A binder for the lipopolysaccharide export protein LptA must fit a surface of strands, loops and helical segments where nonpolar side chains lie among amides and backbone groups. Covering the former releases water favorably, whereas burying the latter is costly unless their hydrogen bonds are replaced.

The target sequence is: MKKSIKQLKIGLSAALLLMLPGLAMSNTNAVTPTVRNQPITIDADHQEFSIQNNTITFTGNVVILQEGLKVTADKVVISNTQSQTDQKITAFGKPVRFQQSLEGNRSINGHSQQLDYDVRTATVTLTGKAELTQQDNQISSNKIIYKVNEQQIIAEGNSNNRVKTTIVPNQLN

The starting design, a minibinder of 63 residues with two helices, is: SREKYLINQMGQTLMQMADQKILIGQLRLAGEDDSEEGREARAELARMQARFDRLLEELKAEQ

Computed backbone of the complex, before any changes:
């Protein structure tokens, strides 16, 4: 059974959704998304803004929710908060976990010890026992890099842990 | 507290802006940067930036 992703949900979770090939470009004729802000909630035990360091830090049982996306972490830092182009979002956990709902009761799930999102380059990096799972397809390695605009996934092992990839035919297209 | 609320709202706004930047990048890749959709997407980012700036000024007044 072929599946397709017809709804573009744009956000930190949208970077993970774009790991599915073929549909990132298909909605250009139907897009009027700028009048639809998807609400985001952030829960944490402690929150701090540093003007001097240009950071917002959320610490302790951090939960981020956006429609279809859930992220859990021990700590989340938003850096370069006053920059228009160079914002970075870093999450730390034992592990950081995320889940993104897709159409058809499917989901993308993942975890790592650290997650970095570089807004300028639209690059998501999972570091430390990193794993991504979509249905029966799985990638695990020490480091997984997803370049949203290139629709490219790079998995890197280290000397003790090789990259492991499991693909079930016809689920990535 | 009001300080906690403002910091949380600032974080939410920054994450919404990150989402908006992804949308703008996708429109640019599709050749729609100069379209009505592209211009409106950038205008929305500017409104999000203005919201963040107001929240920051309110936070400074609380400190």
């Amino acid at each position: 059974m072929k599946k397709s992703i017809k709804q573009l949900k744009i956000g930190l979770s949208a970077a993970l959704l774009l790991m599915l090939p073929g549909l990132a470009m298909s909605n250009t004729n139907a897009v009027t998304p700028t009048v639809r802000n998807q609400p985001i909630t952030i829960d944490a035990d402690h929150q701090e803004f540093s003007i001097q360091n240009n950071t917002i830090t959320f610490t302790g049982n951090v939960v981020i929710l956006q429609e279809g996306l859930k992220v859990t972490a021990d700590k989340v830092v938003i850096s370069n908060t006053q920059s228009q182009t160079d914002q970075k979002i870093t999450a730390f956990g034992k592990p950081v976990r995320f889940q993104q709902s897709l159409e058809g009761n499917r989901s993308i799930n993942g975890h790592s010890q650290q997650l970095d999102y570089d807004v300028r380059t639209a690059t998501v990096t999972l570091t430390g026992k990193a794993e991504l799972t979509q249905q029966d397809n799985q990638i695990s390695s020490n480091k997984i890099i997803y370049k949203v605009n290139e629709q490219q996934i790079i998995a890197e092992g280290n000397s003790n842990n090789r990259v492991k990839t499991t693909i079930v035919p016809n689920q990535l297209n | 507290s009001r300080e906690k609320y403002l910091i949380n709202q600032m974080g939410q706004t920054l994450m919404q802006m990150a989402d908006q930047k992804i949308l703008i990048g996708q429109l640019r890749l599709a050749g729609e940067d100069d379209s009505e959709e592209g211009r409106e997407a950038r205008a929305e980012l500017a409104r999000m930036q203005a919201r963040f700036d107001r929240l920051l000024e309110e936070l400074k007044a609380e400190q």

All structures and binding effects described here are computed, and none comes from experiment. Each mutant is made from, and compared with, the best design so far, called the working design.

## G11S and L23I

With G11S and L23I, both in helix 1, predicted affinity falls, and neither is kept. Ser11 rests against target Phe58, which glycine only grazes, and position 23 trades target Thr34 for Arg36. Hydrogen bonds also appear elsewhere, so the contacts do not explain the loss.

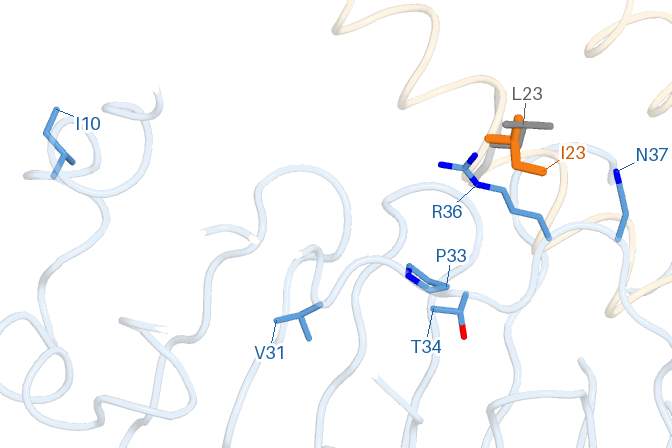
L23I near target Thr34, Arg36 and Asn37, with the old side chain gray, the new one orange and target residues blue. Only one of the repeated predictions is pictured each time, with dashes for its possible hydrogen bonds; the text counts only contacts that most of the models share.

## L14R and I22L

Predicted affinity is far lower for L14R with I22L. In the working design, these helix 1 residues cover largely nonpolar surface: Leu14 meets target Ile78 and Thr81, and Ile22 meets target Ile10, Gly11 and Tyr117. The mutant cannot be placed reliably, plausibly because arginine brings a charge against target Ile78.

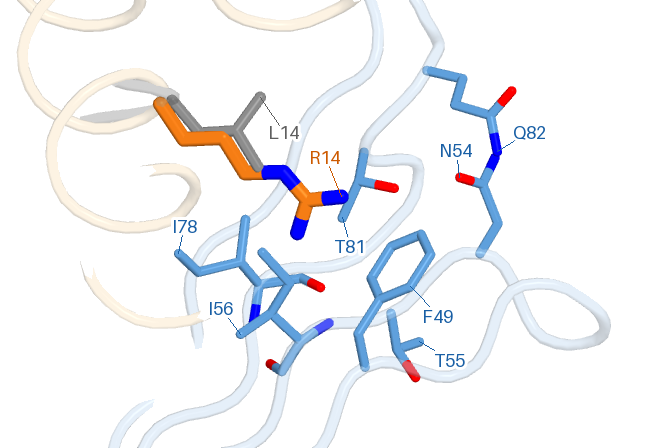
L14R, laid onto the earlier pose, beside target Phe49, Ile78 and Thr81.

## L14Y and A18T

Combining L14Y with A18T, one helical turn away, makes predicted affinity fall sharply. No dependable binding mode emerges. Tyrosine may be too bulky for leucine's place against target Ile78, although threonine could also crowd target Tyr117 and Val119, which Ala18 just reaches.

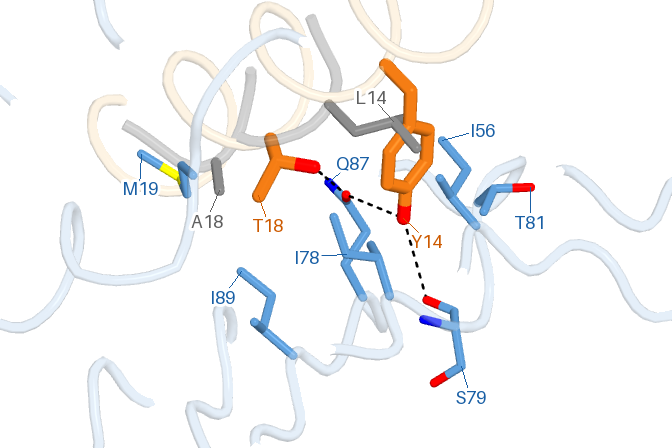
L14Y and A18T among target Ile56, Ile78, Thr81 and Gln87.

## M48T and L56Q

The helix 2 mutations M48T and L56Q give much lower predicted affinity. Met48 originally only brushes target Asn37, whereas Leu56 lies against target Phe49 and Gln82. Losing nonpolar cover for that ring is a reasonable explanation, but the mutant's placement is too uncertain to confirm it.

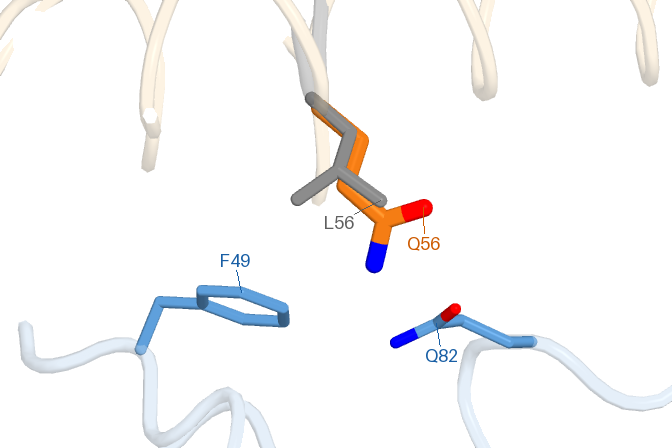
L56Q, superimposed on the earlier pose, with target Phe49 and Gln82.

## M10R and M15V

Predicted affinity falls steeply when M10R accompanies M15V, and no convincing complex results. In helix 1, Met10 normally touches target Phe49, while Met15 reaches a hydrophobic cluster including target Ile40, Ile42, Ile64 and Ile78. Valine may be too short for this cluster, and arginine adds charge beside the ring.

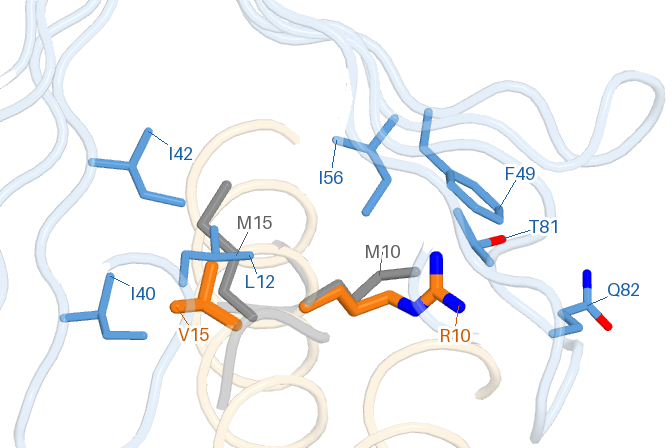
M15V and M10R, overlaid on the earlier pose, near target Ile40, Ile42 and Phe49.

## I7S and D19Y

I7S and D19Y leave predicted affinity about the same, so the starting sequence remains the working design. Ser7 loses isoleucine's contact with target Gln47 but stays against Glu48 and Phe49, hydrogen bonding to the latter's backbone. Tyr19 leans on target Gln66, replacing the aspartate's bonds to that residue and the target Leu12 backbone. Gains and losses along helix 1 may cancel.

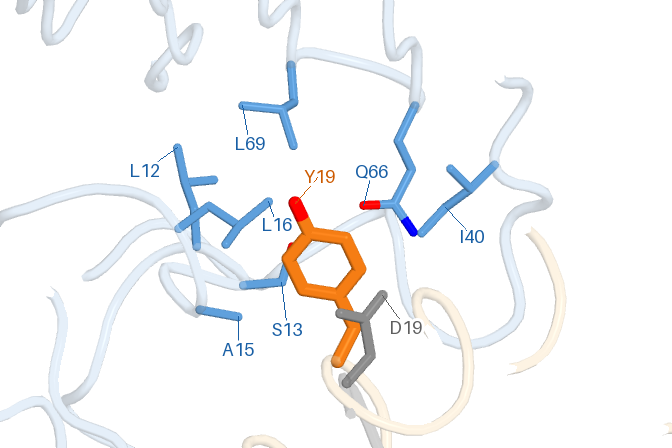
D19Y beside target Leu12, Ile40 and Gln66.

## D19G and G25Q

Predicted affinity rises with D19G and G25Q, and both enter the working design. Gly19 gives up the aspartate's hydrogen bonds and only skims target Leu20. Further along helix 1, where glycine had no steady partner, Gln25 bonds to target Asn149 and the backbone of target Val119. The binder also shifts, and its Gln16 bonds to the target Gln38 backbone. The new polar anchors probably help, though the two mutations' effects cannot be separated.

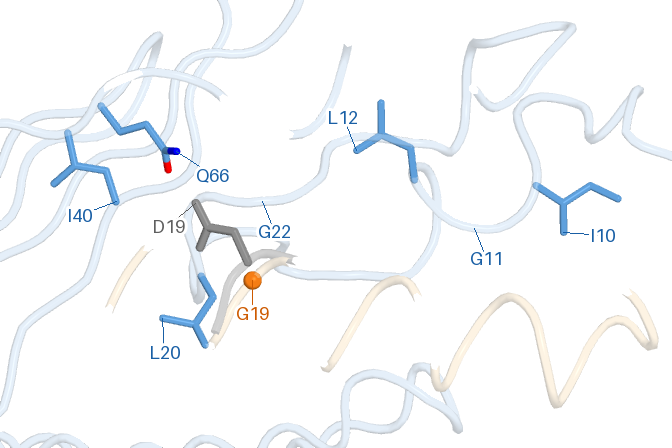
D19G with target Leu12, Leu20 and Gln66.

## N8A and M48N

The mutant carrying N8A and M48N has far lower predicted affinity. Asn8, early in helix 1, hydrogen bonds to target Gln47 and the target Ile42 backbone, which an alanine side chain cannot do. Position 48 loses only a faint contact with target Asn37, making the missing amide at position 8 the likelier cause.

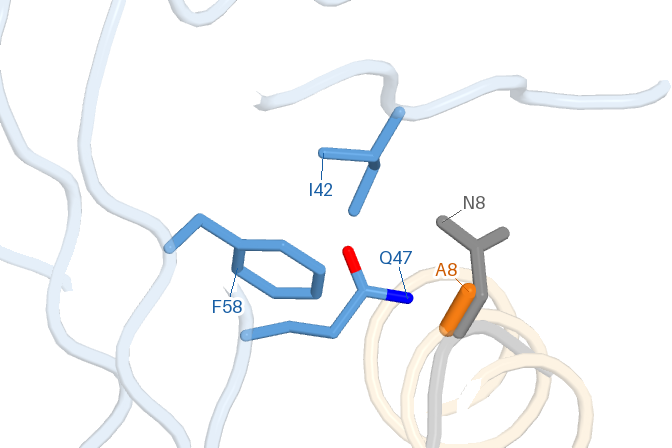
N8A near target Ile42, Gln47 and Phe58.

## I7H and N8F

Introducing I7H and N8F together lowers predicted affinity greatly and leaves the binding mode unresolved. Phenylalanine cannot supply the hydrogen bonds of Asn8, consistent with a need for that amide. Histidine may also fit poorly where Ile7 lies along target Gln47, Glu48 and Phe49.

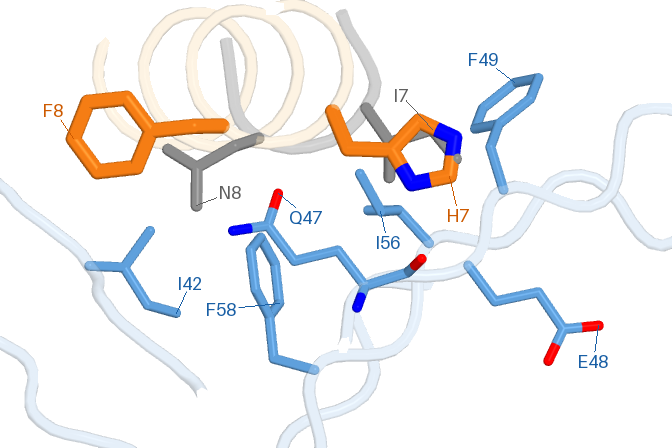
I7H and N8F beside target Ile42, Gln47, Glu48 and Phe49.

## L27Y and L59F

For L27Y with L59F, predicted affinity is higher, and both are carried forward. Near the end of helix 2, Phe59 retains leucine's contact with target Phe49 and extends to target Ile51, although binder Met10 loses target Ile56. Position 27 in helix 1 has no steady partner before or after. Broader nonpolar coverage by Phe59 is therefore the more apparent explanation, though it is not tested alone.

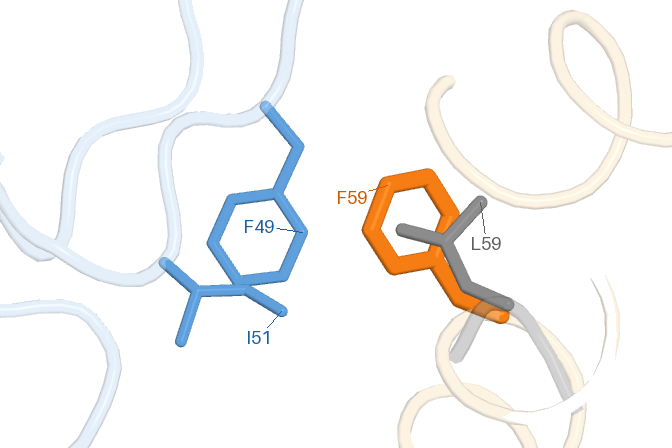
L59F with target Phe49 and Ile51.

## L14F and K60E

A large fall in predicted affinity follows L14F and K60E. The binder adopts a different pose, with Phe14 against target Phe49, Ile56, Ile78 and their neighbors, and without the backbone bond from position 14 to target Gln87. Glu60 loses the lysine's contact with target Ile51. The ring at position 14 may find room only by displacing the wider interface.

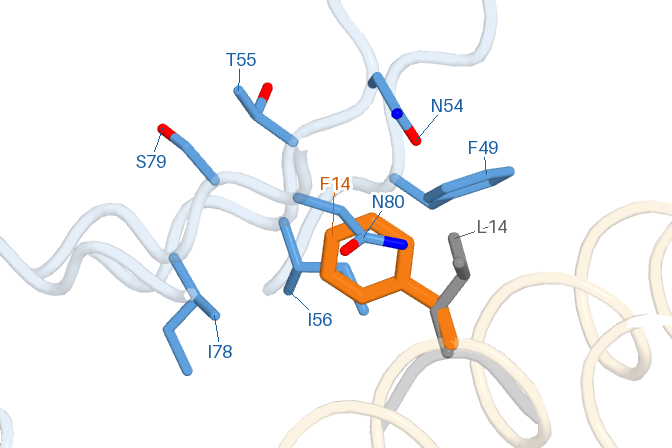
L14F, with the old binder laid onto the new pose, among target Phe49, Ile56 and Ile78.

## Q12A and M15F

Predicted affinity is essentially unchanged by Q12A and M15F, which are not retained. Phe15 occupies the same isoleucine cluster as methionine and adds target Val76. Ala12 largely withdraws from target Ile40 and Ile42. The cluster thus appears to accept an aromatic ring, with any benefit possibly offset at position 12.

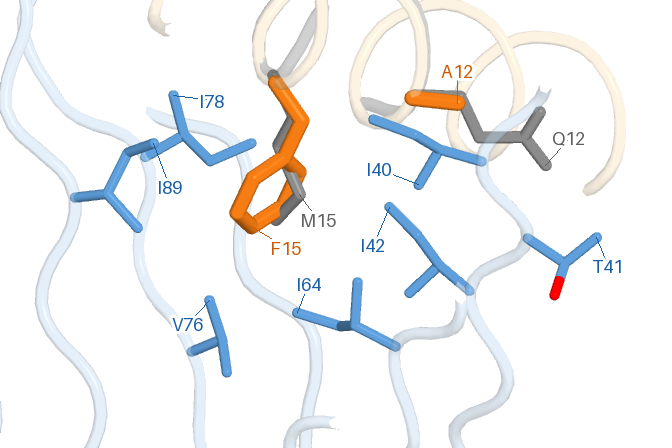
M15F and Q12A near target Ile40, Ile42, Ile64 and Val76.

## I7R and E37D

Pairing I7R with E37D gives much lower predicted affinity and no trustworthy pose. Glu37 in helix 2 has no steady target contact, so suspicion falls on position 7. Since serine is tolerated there in another pairing, arginine's length or charge beside target Phe49 may matter more than the loss of isoleucine.

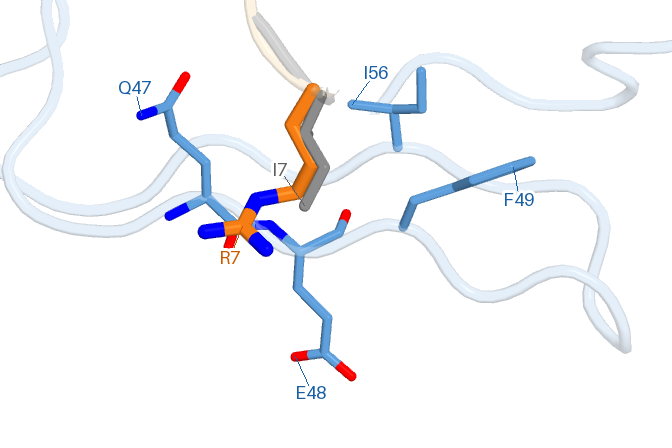
I7R, laid onto the earlier pose, beside target Gln47, Glu48 and Phe49.

## A18F and Q26N

With A18F and Q26N, predicted affinity falls a long way. Phe18 presses against target Gln87, Ile89 and Val119, which alanine scarcely reaches, while Asn26 loses faint contacts with target Val148 and Asn149. Binder Leu14 and Gln16 lose their hydrogen bonds to the target, suggesting that the ring wedges helix 1 away from its other partners.

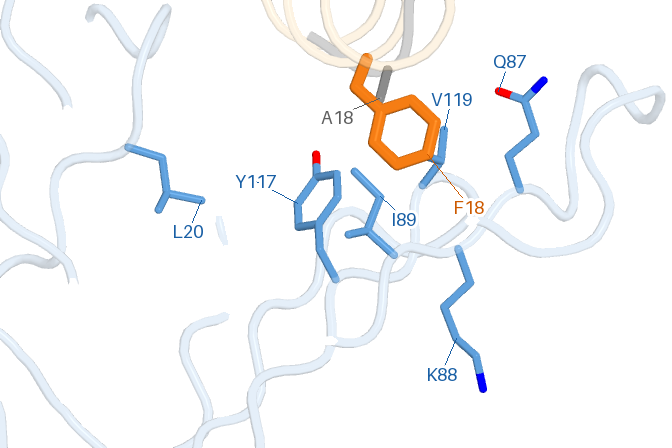
A18F among target Gln87, Ile89, Tyr117 and Val119.

## I22L and L23I

Together, I22L and L23I raise predicted affinity and join the working design. Leu22 keeps target Leu20 and exchanges target Val119 and Ala122 for Val148. Position 23 moves from target Gly22 to the loop residues Val35, Arg36 and Asn37. Binder Gln16, Gln25 and Tyr27 gain hydrogen bonds to target Asn37, Arg120 and Pro33, respectively, although binder Glu44 loses its bond to Asn37.

Each mutation appeared earlier in a mutant with lower predicted affinity. Their value probably depends on their partners or on the shifted pose, and the tolerance of Leu22 here points toward L14R as the earlier problem.

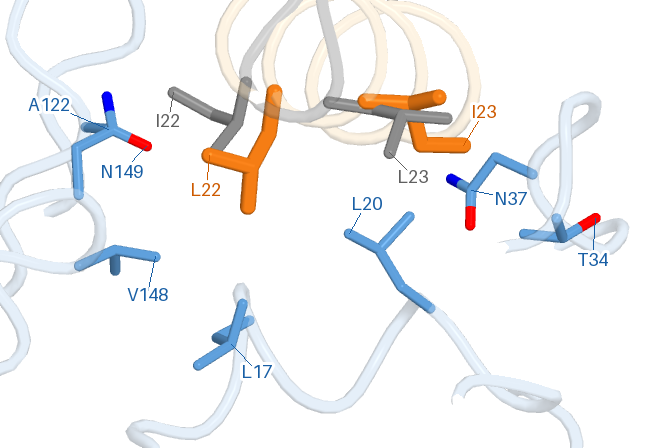
I22L and L23I near target Leu20, Asn37 and Val148.

## L29Q and A41G

L29Q and A41G make little difference to predicted affinity and are set aside. Late in helix 1, Gln29 preserves contact with target Asn149 and adds a bond to its backbone. In helix 2, Gly41 nearly loses target Val35, and binder Tyr27 no longer bonds to target Pro33. These changes may balance.

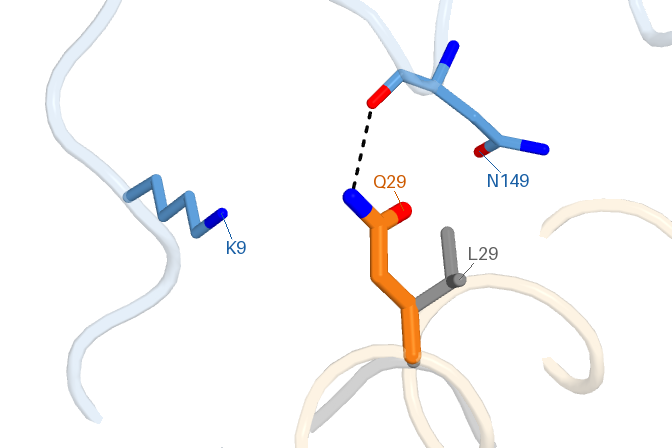
L29Q with target Lys9 and Asn149.

## L22Q and F59L

Predicted affinity is far lower after L22Q and the reversion F59L. Polar Gln22 abandons target Leu20 and Val148, and Leu59 no longer reaches target Ile51. The pose shifts, and binder Gln25 loses its bonds to target Arg120 and Asn149. Weakening nonpolar contacts at both ends of the interface probably loosens the whole arrangement.

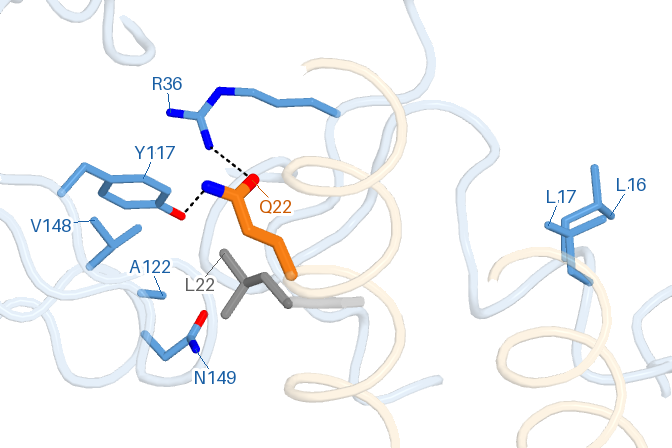
L22Q near target Arg36, Tyr117, Ala122 and Val148.

## N8Y and A30Q

The combination of N8Y and A30Q sends predicted affinity sharply down. Tyr8 lies against target Thr41 and Ile42 but lacks asparagine's bond to the Ile42 backbone, and the binder shifts. Position 30 loses only a marginal contact with target Lys3. Added packing at position 8 seems a poor substitute for a well-placed hydrogen bond.

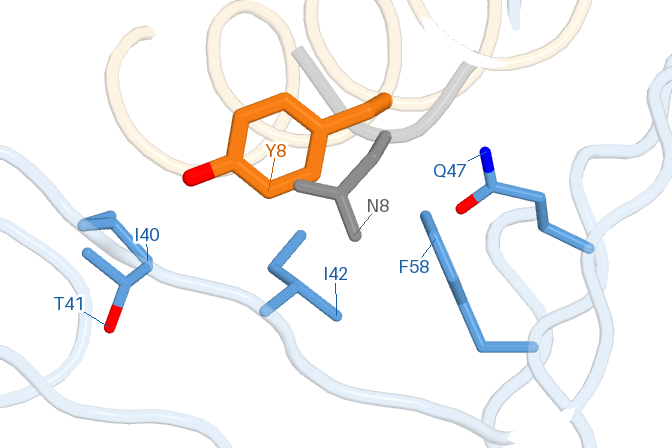
N8Y beside target Thr41, Ile42 and Gln47.

## M15R and E40D

M15R with E40D yields much lower predicted affinity, and the complex cannot be modelled with confidence. Arginine would put a charge into the target's isoleucine cluster in place of Met15, probably at a high desolvation cost. Shortening Glu40, which rests on target Val35 from helix 2, may contribute.

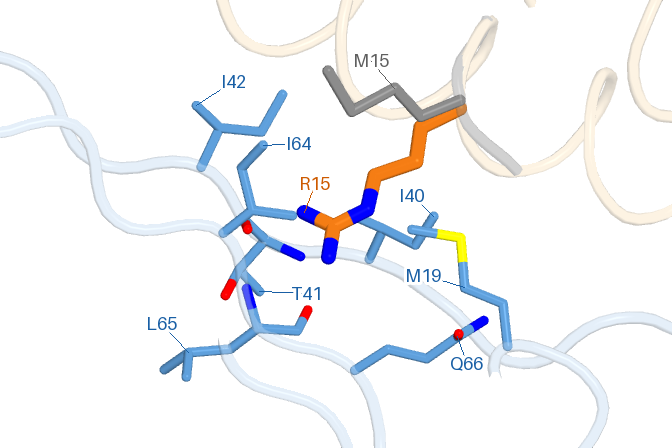
M15R, overlaid on the earlier pose, among target Ile40, Ile42 and Ile64.

## The design and its interface

The best design overall carries D19G, I22L, L23I, G25Q, L27Y and L59F. Its predicted affinity is far higher than that of the start, and its interface is modelled with confidence.

Its sequence is: SREKYLINQMGQTLMQMAGQKLIIQQYRLAGEDDSEEGREARAELARMQARFDRLLEEFKAEQ

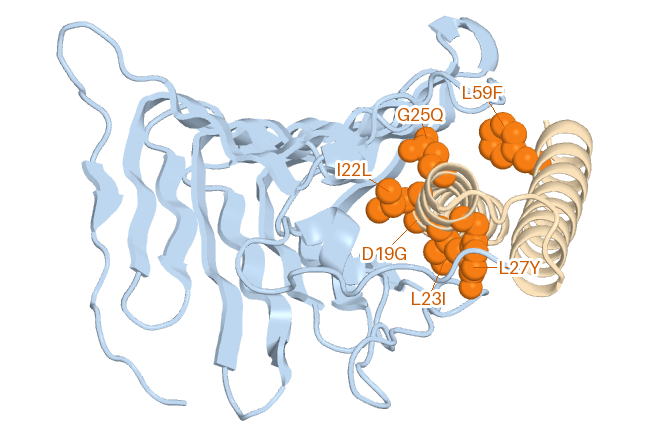
The final complex, with the target pale blue, the binder pale orange and side chains that differ from the start as orange spheres.

The predictions favor a nonpolar center on helix 1, closely matched in size to the target's strands. Binder position 15 suits a large hydrophobic residue, methionine or apparently phenylalanine, against target Ile40, Ile42, Ile64, Ile78 and Ile89. Nearby, the preferred binder residues are leucine at 14 and the small alanine at 18. Nonpolar cover continues at both ends, with binder Ile7, Met10, Leu56 and Phe59 around target Phe49, and binder Leu22 against target Leu20 and Val148.

The models also favor polar groups that reach the target's backbone: binder Asn8 at target Ile42, binder Gln25 at target Val119 and Arg120, and binder Gln16, Gln20 and Tyr27 along the target loop from Pro33 to Asn37, where binder Ile23 also rests.

Because the mutations come in pairs, these individual preferences remain inferences. Within that limit, the predictions argue against arginine at binder positions 7, 10, 14 and 15, aromatic rings at 14 and 18, a short side chain at 15, glutamine in place of leucine at 22 or 56, and loss of the amide at 8.